The target is the sulfur carrier protein ThiS from Anaerolineae.

Target sequence: MSEESVTIILKDKSFPMHAGIPLHKALRILDLPANAHLALRDGQLITEDEMLRKGDRIELVAVISGG

Starting antibody Fv, numbered sequentially along each chain: VH: EVQLVESGPSLVKPSQTLSLTCSVTGDSITSKSWNWIRKFPGNKLEFMGYISFKGGTLYKPSLKSRISITRDTSKNQYFLQLNSVTAEDTATYYCAREALDREIQRYAMDYWGQGTSVTVSS VL: DIQMTQTTSSLSASLGDGITISCRASQDIYNDLNWYQQKPDGTVKLLIYYASKLQSGVPSRFSGSGSGTDYSLTISNLEQEDIATYFCQQEFDDASTFGGGTKLEIK

Predicted structure:
């Protein structure tokens, strides 16, 4: 059974992710530096310790890297 | 077969920098994350930090002011530097590969080196 | 950080017996719990990850269970090669932590 019920959005790309892991783990899986991205859930900033929930759509915004 | 081998001095004087090398064969260090762990007298294990496949690092917060993990991708090696050592840094130091199970999106340290014993003493 | 406690520091058992090693986390770690074996020669092997998943090449007499804060490693049909120290590890945090280890002796 797949638990990939979270969507991580970076620019124009979407990445499936499991619910029930903290944001910092999802960032590690995608190899994105936590200190280089802000994360938004329903337009509100969440911290890296936030647990991802089923149905979440998390938008990542790069803040340090221009690349 | 993946193999990791730690190397470096077995004796370091207090206040000096401990420098260790992990040599990796059977895998590229740019394909995984790579850890340093130490085991103190009394069998307590401590995660120290890792270097990711893109070269980013994460350090245990209590060590962050003294630790540096780097790599040389051309030699397939990664390194530990621990500054300002004291007798409390006496331990066996291990390198270990961090692997991701992609089906469940979870990490584990699936290959370890044999460890290298380091004593910090005058 | 998340403290991992293995209250039994050593235990002794006979060949062919089964044993269970316990590990407790100071908070919920959502099954992000691994088990490692360190043999007397210093060799370390991953046995179990994600609380209950058996690592490739590990005999099926090893099994893991638990959830929340309480986890266990079970070894059935003990063999001489199982003489080792067993460590749990949480990977819920990126800076992981280990239990204090449980040394198994075969009498």
């Amino acid at each position: 059974m797949s638990e990939e019920s979270v969507t991580i959005i970076l620019k124009d790309k979407s990445f499936p992710m499991h619910a029930g892991i903290p944001l910092h783990k999802a960032l590690r899986i995608l190899d994105l530096p936590a200190n280089a991205h802000l994360a938004l859930r329903d337009g509100q900033l969440i911290t890296e310790d936030e647990m991802l929930r089923k149905g979440d759509r998390i938008e990542l915004v790069a803040v340090i890297s221009g690349g | 077969e993946v193999q990791l081998v730690e190397s470096g001095p077995s004796l370091v004087k207090p206040s000096q920098t401990l420098s260790l090398t992990c040599s990796v064969t059977g895998d590229s260090i740019t394909s995984k994350s790579w850890n340093w762990i130490r085991k103190f007298p009394g069998n307590k294990l401590e995660f120290m930090g890792y270097i990711s496949f893109k070269g980013g690092t994460l350090y245990k917060p209590s060590l962050k002011s003294r630790i540096s993990i780097t790599r040389d991708t051309s030699k397939n090696q990664y390194f530990l530097q621990l500054n300002s050592v004291t007798a409390e840094d006496t331990a066996t130091y291990y390198c270990a590969r961090e692997a991701l199970d992609r089906e469940i999106q979870r990490y584990a340290m699936d290959y370890w080196g044999q460890g290298t014993s380091v004593t910090v003493s005058s | 950080d998340i403290q991992m406690t293995q209250t039994t520091s050593s235990l002794s058992a006979s060949l062919g017996d089964g044993i269970t090693i316990s590990c407790r986390a100071s908070q919920d770690i959502y099954n992000d719990l691994n088990w490692y074996q360190q043999k007397p020669d210093g060799t370390v092997k991953l046995l179990i990850y994600y609380a209950s998943k058996l690592q490739s090449g590990v005999p099926s007499r090893f099994s893991g269970s638990g959830s929340g804060t309480d986890y266990s490693l079970t070894i059935s049909n003990l063999e001489q090669e199982d003489i080792a120290t067993y460590f749990c590890q949480q990977e819920f945090d990126d800076a992981s932590t280990f239990g204090g280890g449980t040394k198994l002796e075969i009498k």

All structures and effects described here come from comparing computed models, and none has been measured.

What happens when heavy-chain p.Lys54Gln removes a positive charge from CDR-H2?

Prediction: Binding is unchanged, and the starting design stays. Lys54 rests against target Asp31 without forming a salt bridge. Glutamine keeps that contact and adds a hydrogen bond through its backbone, so the charge seems to contribute little.

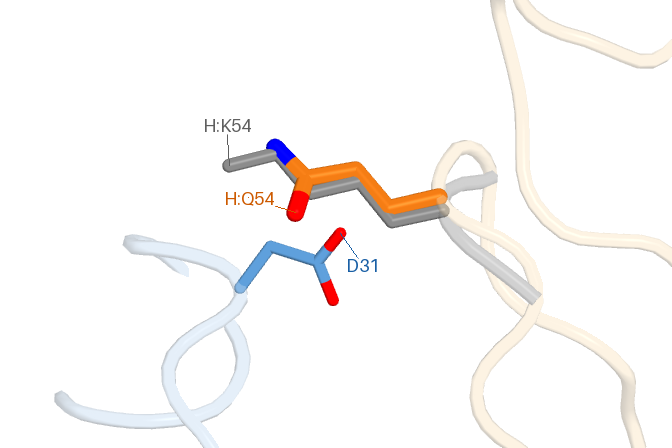
Heavy-chain p.Lys54Gln, with the old side chain in gray, the new one in orange and target Asp31 in blue. Only one of the repeated predictions is pictured each time, with dashes for its possible hydrogen bonds; some don't hold up in repeat predictions, and the text doesn't count them.

How does heavy-chain p.Tyr107Ser, which trades a CDR-H3 ring for a small polar group, affect the design?

Prediction: The substitution diminishes binding and is dropped. Tyr107 lies across target Lys25, Arg28 and Ile29, all helical residues, whereas serine makes no lasting contact. Salt bridges from light-chain Glu91 to target Arg28 and from light-chain Asp94 to target Lys25 also disappear. New contacts, including a salt bridge from light-chain Asp32 to target Lys25, apparently cannot make up for the ring's broad coverage.

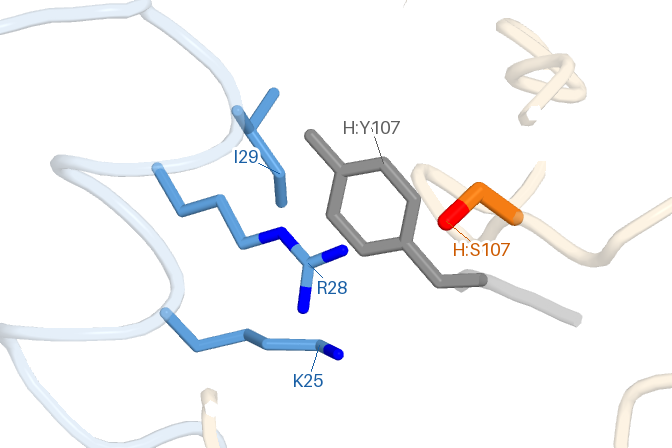
Heavy-chain p.Tyr107Ser with target Lys25, Arg28 and Ile29.

What does light-chain p.Tyr30His do in CDR-L1?

Prediction: There is neither gain nor loss, so tyrosine stays. Both side chains lean against target Met51. Methionine associates readily with aromatic rings, and the smaller, more polar ring of histidine appears to serve about as well.

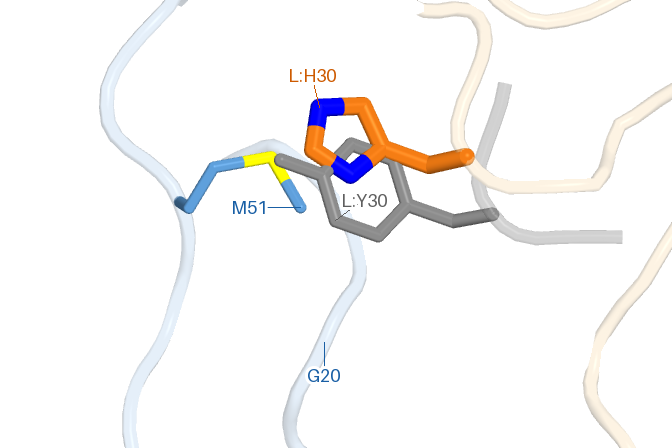
Light-chain p.Tyr30His with target Gly20 and Met51.

And if the same position takes light-chain p.Tyr30Phe?

Prediction: The substitution is harmless, though it is not adopted. Phenylalanine lacks the hydroxyl of tyrosine but still meets target Met51. Together with histidine, this suggests that the kind of ring matters little, although neither variant tests whether a ring is needed.

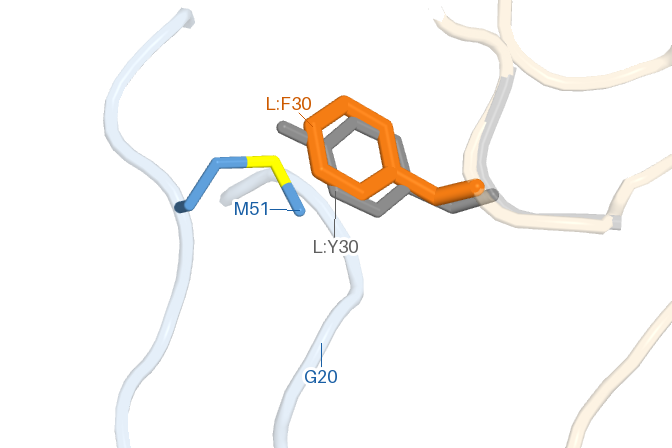
Light-chain p.Tyr30Phe with target Gly20 and Met51.

What follows from placing a longer, charged side chain in CDR-H3 with heavy-chain p.Gln105Arg?

Prediction: Binding is reduced, and Gln105 is retained. Both residues touch target His18 and Ile29, but arginine gives up glutamine's hydrogen bond to the His18 backbone for a salt bridge with target Glu4. A charge pair with a loop near the target's terminus may be worth less than a well-placed bond to its main chain.

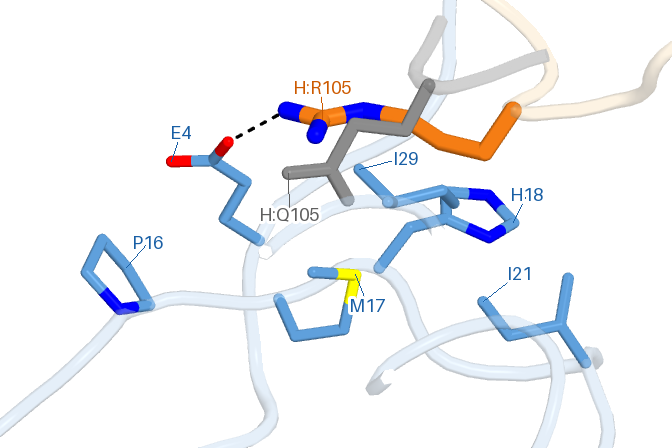
Heavy-chain p.Gln105Arg with target residues including Glu4, His18 and Ile29.

Does it matter if heavy-chain p.Phe53Tyr adds a hydroxyl to CDR-H2?

Prediction: The effect is neutral, and the variant is set aside. Either ring sits against target Asp31. The hydroxyl finds no hydrogen-bond partner on the target, which may be why the two behave alike.

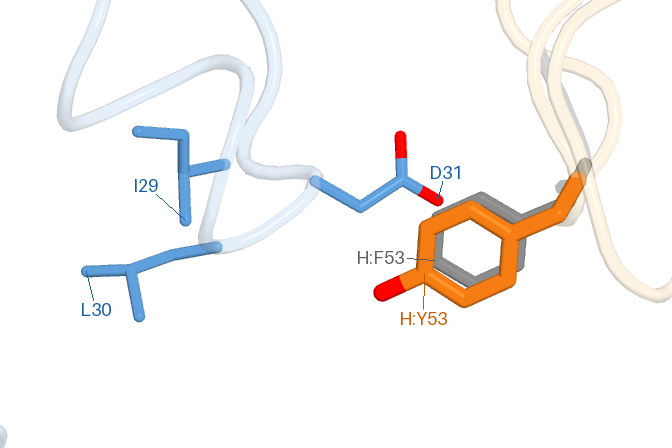
Heavy-chain p.Phe53Tyr with target Ile29, Leu30 and Asp31.

What comes of light-chain p.Asp94Ile, which makes an acidic CDR-L3 position hydrophobic?

Prediction: Binding holds steady, and Asp94 stays. Aspartate forms a hydrogen bond with target His24 and a salt bridge with target Lys25, while isoleucine keeps only the close fit against His24. Polar groups must shed water to pair up, so the lost bonds may have offered little net benefit.

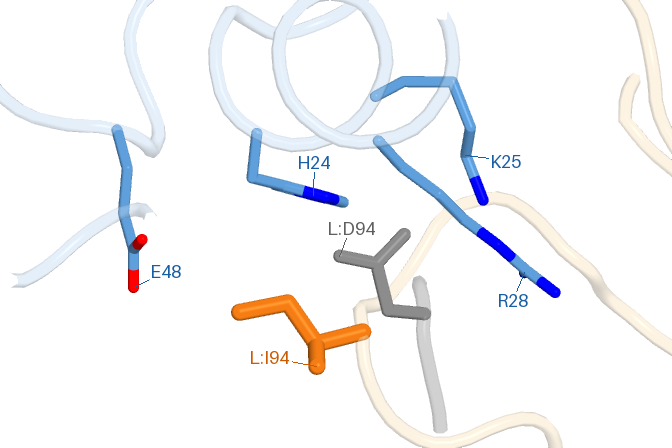
Light-chain p.Asp94Ile with target His24, Lys25, Arg28 and Glu48.

What if the charge is kept but extended, with light-chain p.Asp94Glu?

Prediction: Binding is again unchanged, as is the best design so far. Glutamate still touches target His24, but loses the hydrogen bond to it and the salt bridge to target Lys25. It also approaches the like charge of target Glu48. Tolerance of even this suggests a forgiving position.

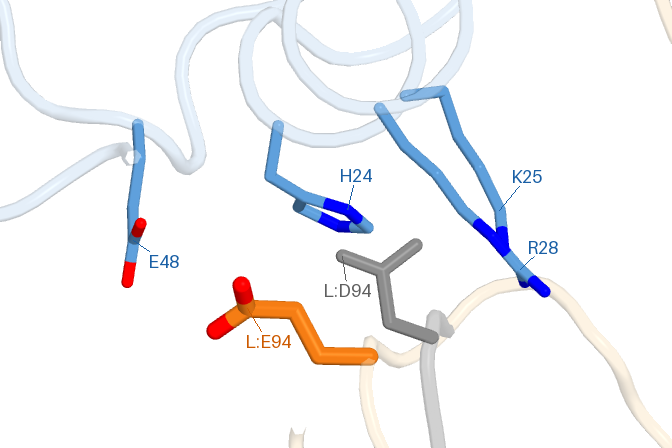
Light-chain p.Asp94Glu with target His24, Lys25, Arg28 and Glu48.

How does CDR-H3 respond to the acid introduced by heavy-chain p.Ile104Asp?

Prediction: The substitution is harmless and is not carried forward. Isoleucine and aspartate both merely graze target His18, so their very different chemistry probably has little to act on. A salt bridge appears between light-chain Asp94 and target Arg28, without evident benefit.

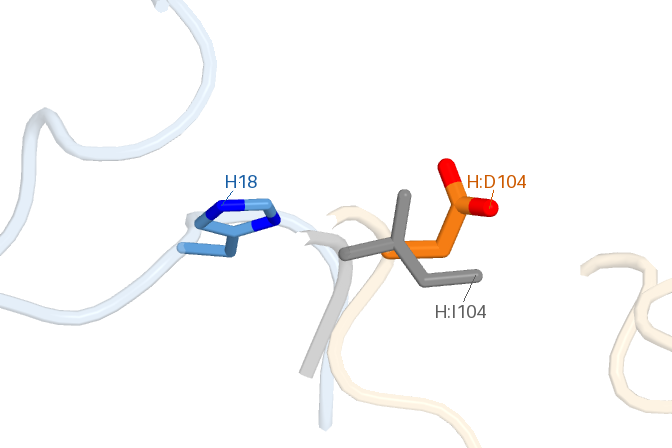
Heavy-chain p.Ile104Asp with target His18.

What about removing the charge next door, with heavy-chain p.Glu103Gln?

Prediction: No gain or loss results, and Glu103 remains. Acid and amide alike have only marginal contact with target His18. Light-chain Asp94 again picks up a salt bridge with target Arg28, a reminder that an added contact need not improve a design.

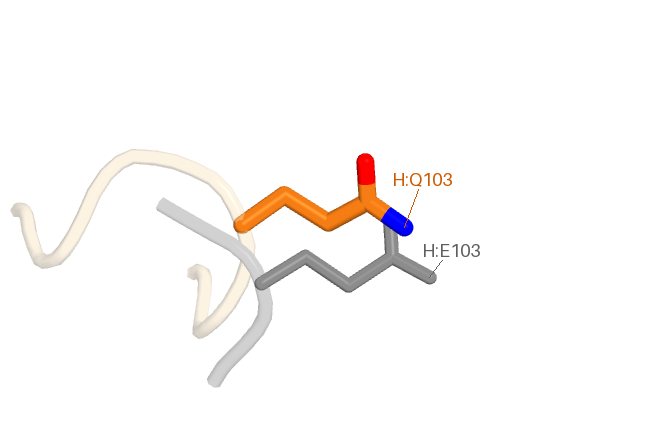
Heavy-chain p.Glu103Gln, with no target residue near enough to be drawn.

What is the effect of giving a CDR-H2 glycine a side chain, with heavy-chain p.Gly56Asn?

Prediction: Binding is improved, and this variant becomes the best design so far. Glycine has no persistent contact with the target, whereas asparagine hydrogen-bonds to both the backbone and the side chain of target Asp31. An amide can donate and accept hydrogen bonds, which plausibly suits it to holding this loop residue.

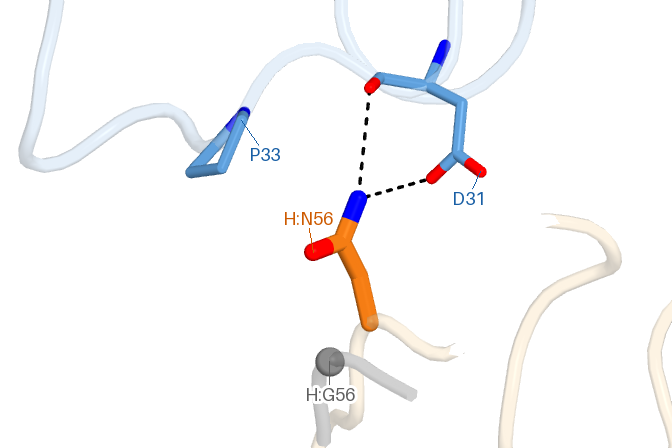
Heavy-chain p.Gly56Asn with target Asp31 and Pro33.

With heavy-chain Asn56 in place, what does heavy-chain p.Arg102Asn do in CDR-H3?

Prediction: Its effect is neutral, so Arg102 is kept. Neither the long cation nor the short amide does more than brush target His18. Like heavy-chain positions 103 and 104, this one seems peripheral.

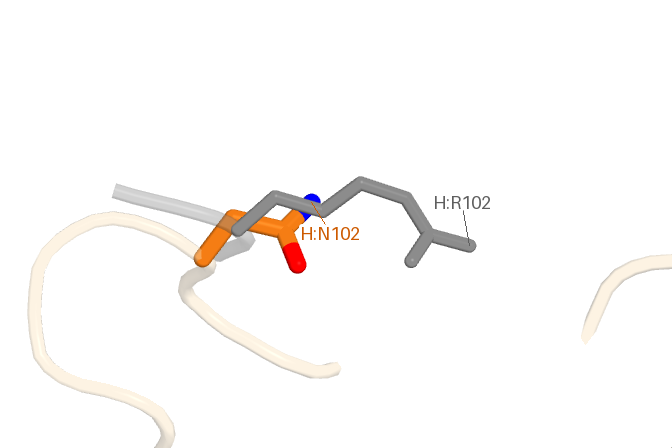
Heavy-chain p.Arg102Asn, with no target residue close enough to show.

What happens when heavy-chain p.Phe53Ala cuts a CDR-H2 side chain back to a methyl group?

Prediction: The substitution boosts binding and joins heavy-chain Asn56 in the best design so far. Phenylalanine presses against target Asp31, which alanine scarcely reaches. No new contact explains the gain. Possibly a bulky ring crowds the carboxylate or screens it from water, and removing the ring relieves that cost.

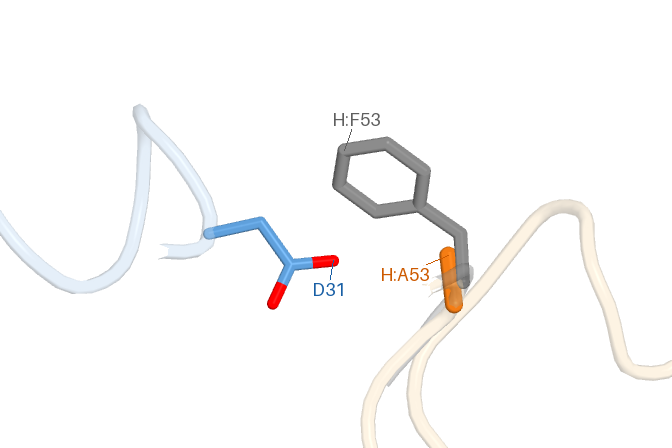
Heavy-chain p.Phe53Ala with target Asp31.

How does this design fare when heavy-chain p.Ser52Asn puts an amide at the adjacent position?

Prediction: The effect is negative, and Ser52 stays. Serine hydrogen-bonds to target Asp31, while asparagine hardly meets it. The hydrogen bonds to that residue from heavy-chain Asn56 and the heavy-chain Lys54 backbone vanish too, suggesting that the larger side chain disturbs the whole arrangement. New bonds from heavy-chain Ser33 to target Arg28 and from the heavy-chain Ile104 backbone to target His18 do not compensate.

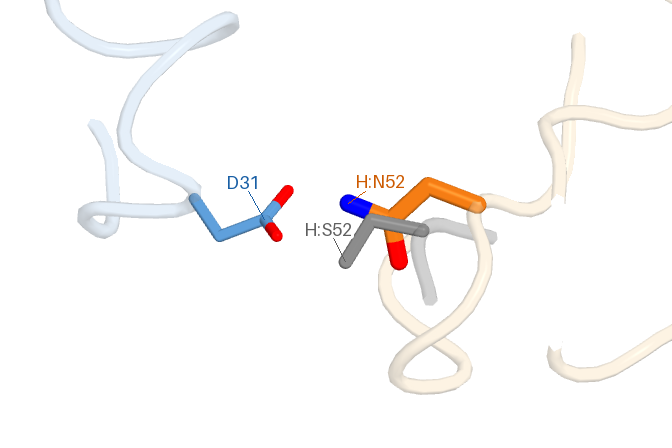
Heavy-chain p.Ser52Asn with target Asp31.

What does an aromatic ring do in CDR-H3 when it arrives through heavy-chain p.Ile104Phe?

Prediction: Binding stays level, and isoleucine is retained. Despite its size, phenylalanine only skims target His18, just as isoleucine does. Aspartate behaved similarly, so the target appears largely indifferent to this side chain.

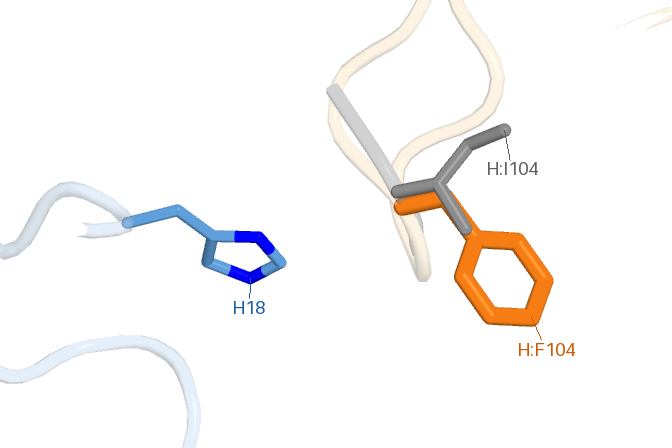
Heavy-chain p.Ile104Phe with target His18.

Is there any consequence when heavy-chain p.Ser33Ala takes a hydroxyl out of CDR-H1?

Prediction: The substitution is harmless but is not kept. Serine and alanine both sit at the limit of contact with target Arg28, so there is probably little to lose. The heavy-chain Ile104 backbone gains a hydrogen bond to target His18, with no apparent payoff.

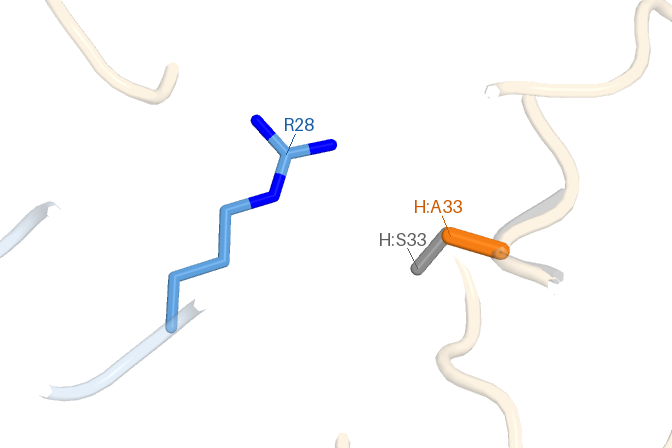
Heavy-chain p.Ser33Ala with target Arg28.

How does heavy-chain p.Ala53Tyr compare with the best design so far?

Prediction: It brings a loss of binding, so Ala53 stays. Tyrosine restores ring contact with target Asp31, and light-chain Asp94 gains a salt bridge with target Arg28, so the contacts alone do not explain the loss. Yet the results at this position agree: tyrosine earlier matched phenylalanine, and alanine outperforms both once heavy-chain Asn56 is present. Aromatic bulk is the likely liability.

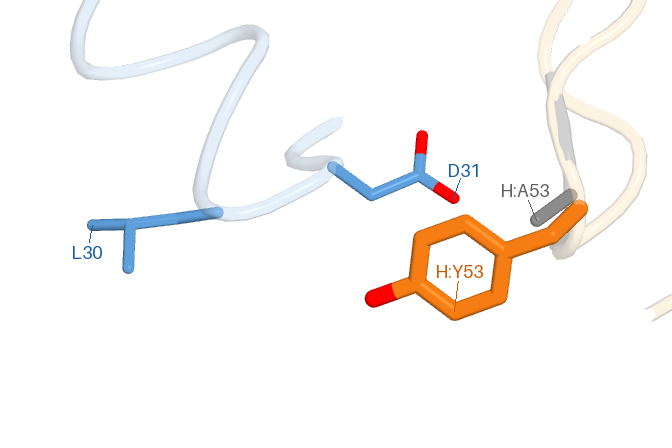
Heavy-chain p.Ala53Tyr with target Leu30 and Asp31.

What does a neutral amide do in CDR-L3, with light-chain p.Asp94Gln?

Prediction: Binding is unchanged, and aspartate remains. Glutamine stays against target His24, giving up the hydrogen bond there and the salt bridge to target Lys25 while gaining a hydrogen bond to target Glu48. As with isoleucine and glutamate, the His24 contact persists and the particular polar partners seem dispensable.

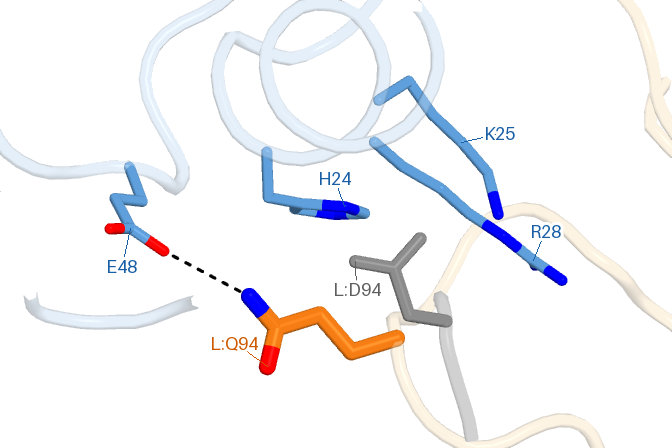
Light-chain p.Asp94Gln with target His24, Lys25, Arg28 and Glu48.

The best design overall carries heavy-chain p.Phe53Ala/p.Gly56Asn with the original light chain. Its predicted binding is greatly improved over the start, and its interface is modelled with confidence.

Final sequence: VH: EVQLVESGPSLVKPSQTLSLTCSVTGDSITSKSWNWIRKFPGNKLEFMGYISAKGNTLYKPSLKSRISITRDTSKNQYFLQLNSVTAEDTATYYCAREALDREIQRYAMDYWGQGTSVTVSS VL: DIQMTQTTSSLSASLGDGITISCRASQDIYNDLNWYQQKPDGTVKLLIYYASKLQSGVPSRFSGSGSGTDYSLTISNLEQEDIATYFCQQEFDDASTFGGGTKLEIK

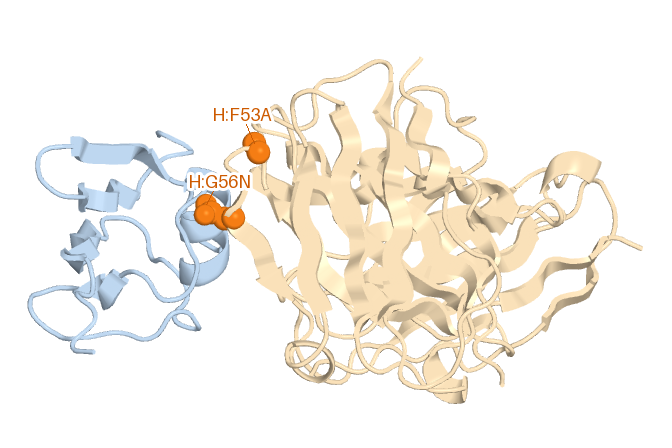
The whole final complex, with the target in pale blue, the binder in pale orange and the side chains of heavy-chain p.Phe53Ala/p.Gly56Asn as orange spheres.

What, then, does this target want from a binder? Around target Asp31, the predictions favor compact hydrogen-bonding side chains: serine at heavy-chain 52 and asparagine at heavy-chain 56, which also touches target Pro33 in the final model. A small alanine is preferred at heavy-chain 53. They also favor the broad ring of heavy-chain Tyr107 over target Lys25, Arg28 and Ile29, and the amide of heavy-chain Gln105 at the target His18 backbone.

Other parts of the modelled interface were never varied, so their importance is inferred from contacts alone. Heavy-chain Tyr50 and Glu98 and light-chain Glu91 engage target Arg28, heavy-chain Leu100 meets target Ile29, and light-chain Phe92 covers target Pro22 and Met51. Heavy-chain positions 33, 54 and 102 to 104 and light-chain positions 30 and 94 accept the substitutions tried, without predicted gain.

The choices that the predictions disfavor all lie in the heavy chain: an aromatic ring at 53, the larger asparagine at 52, arginine at 105 and the small serine at 107.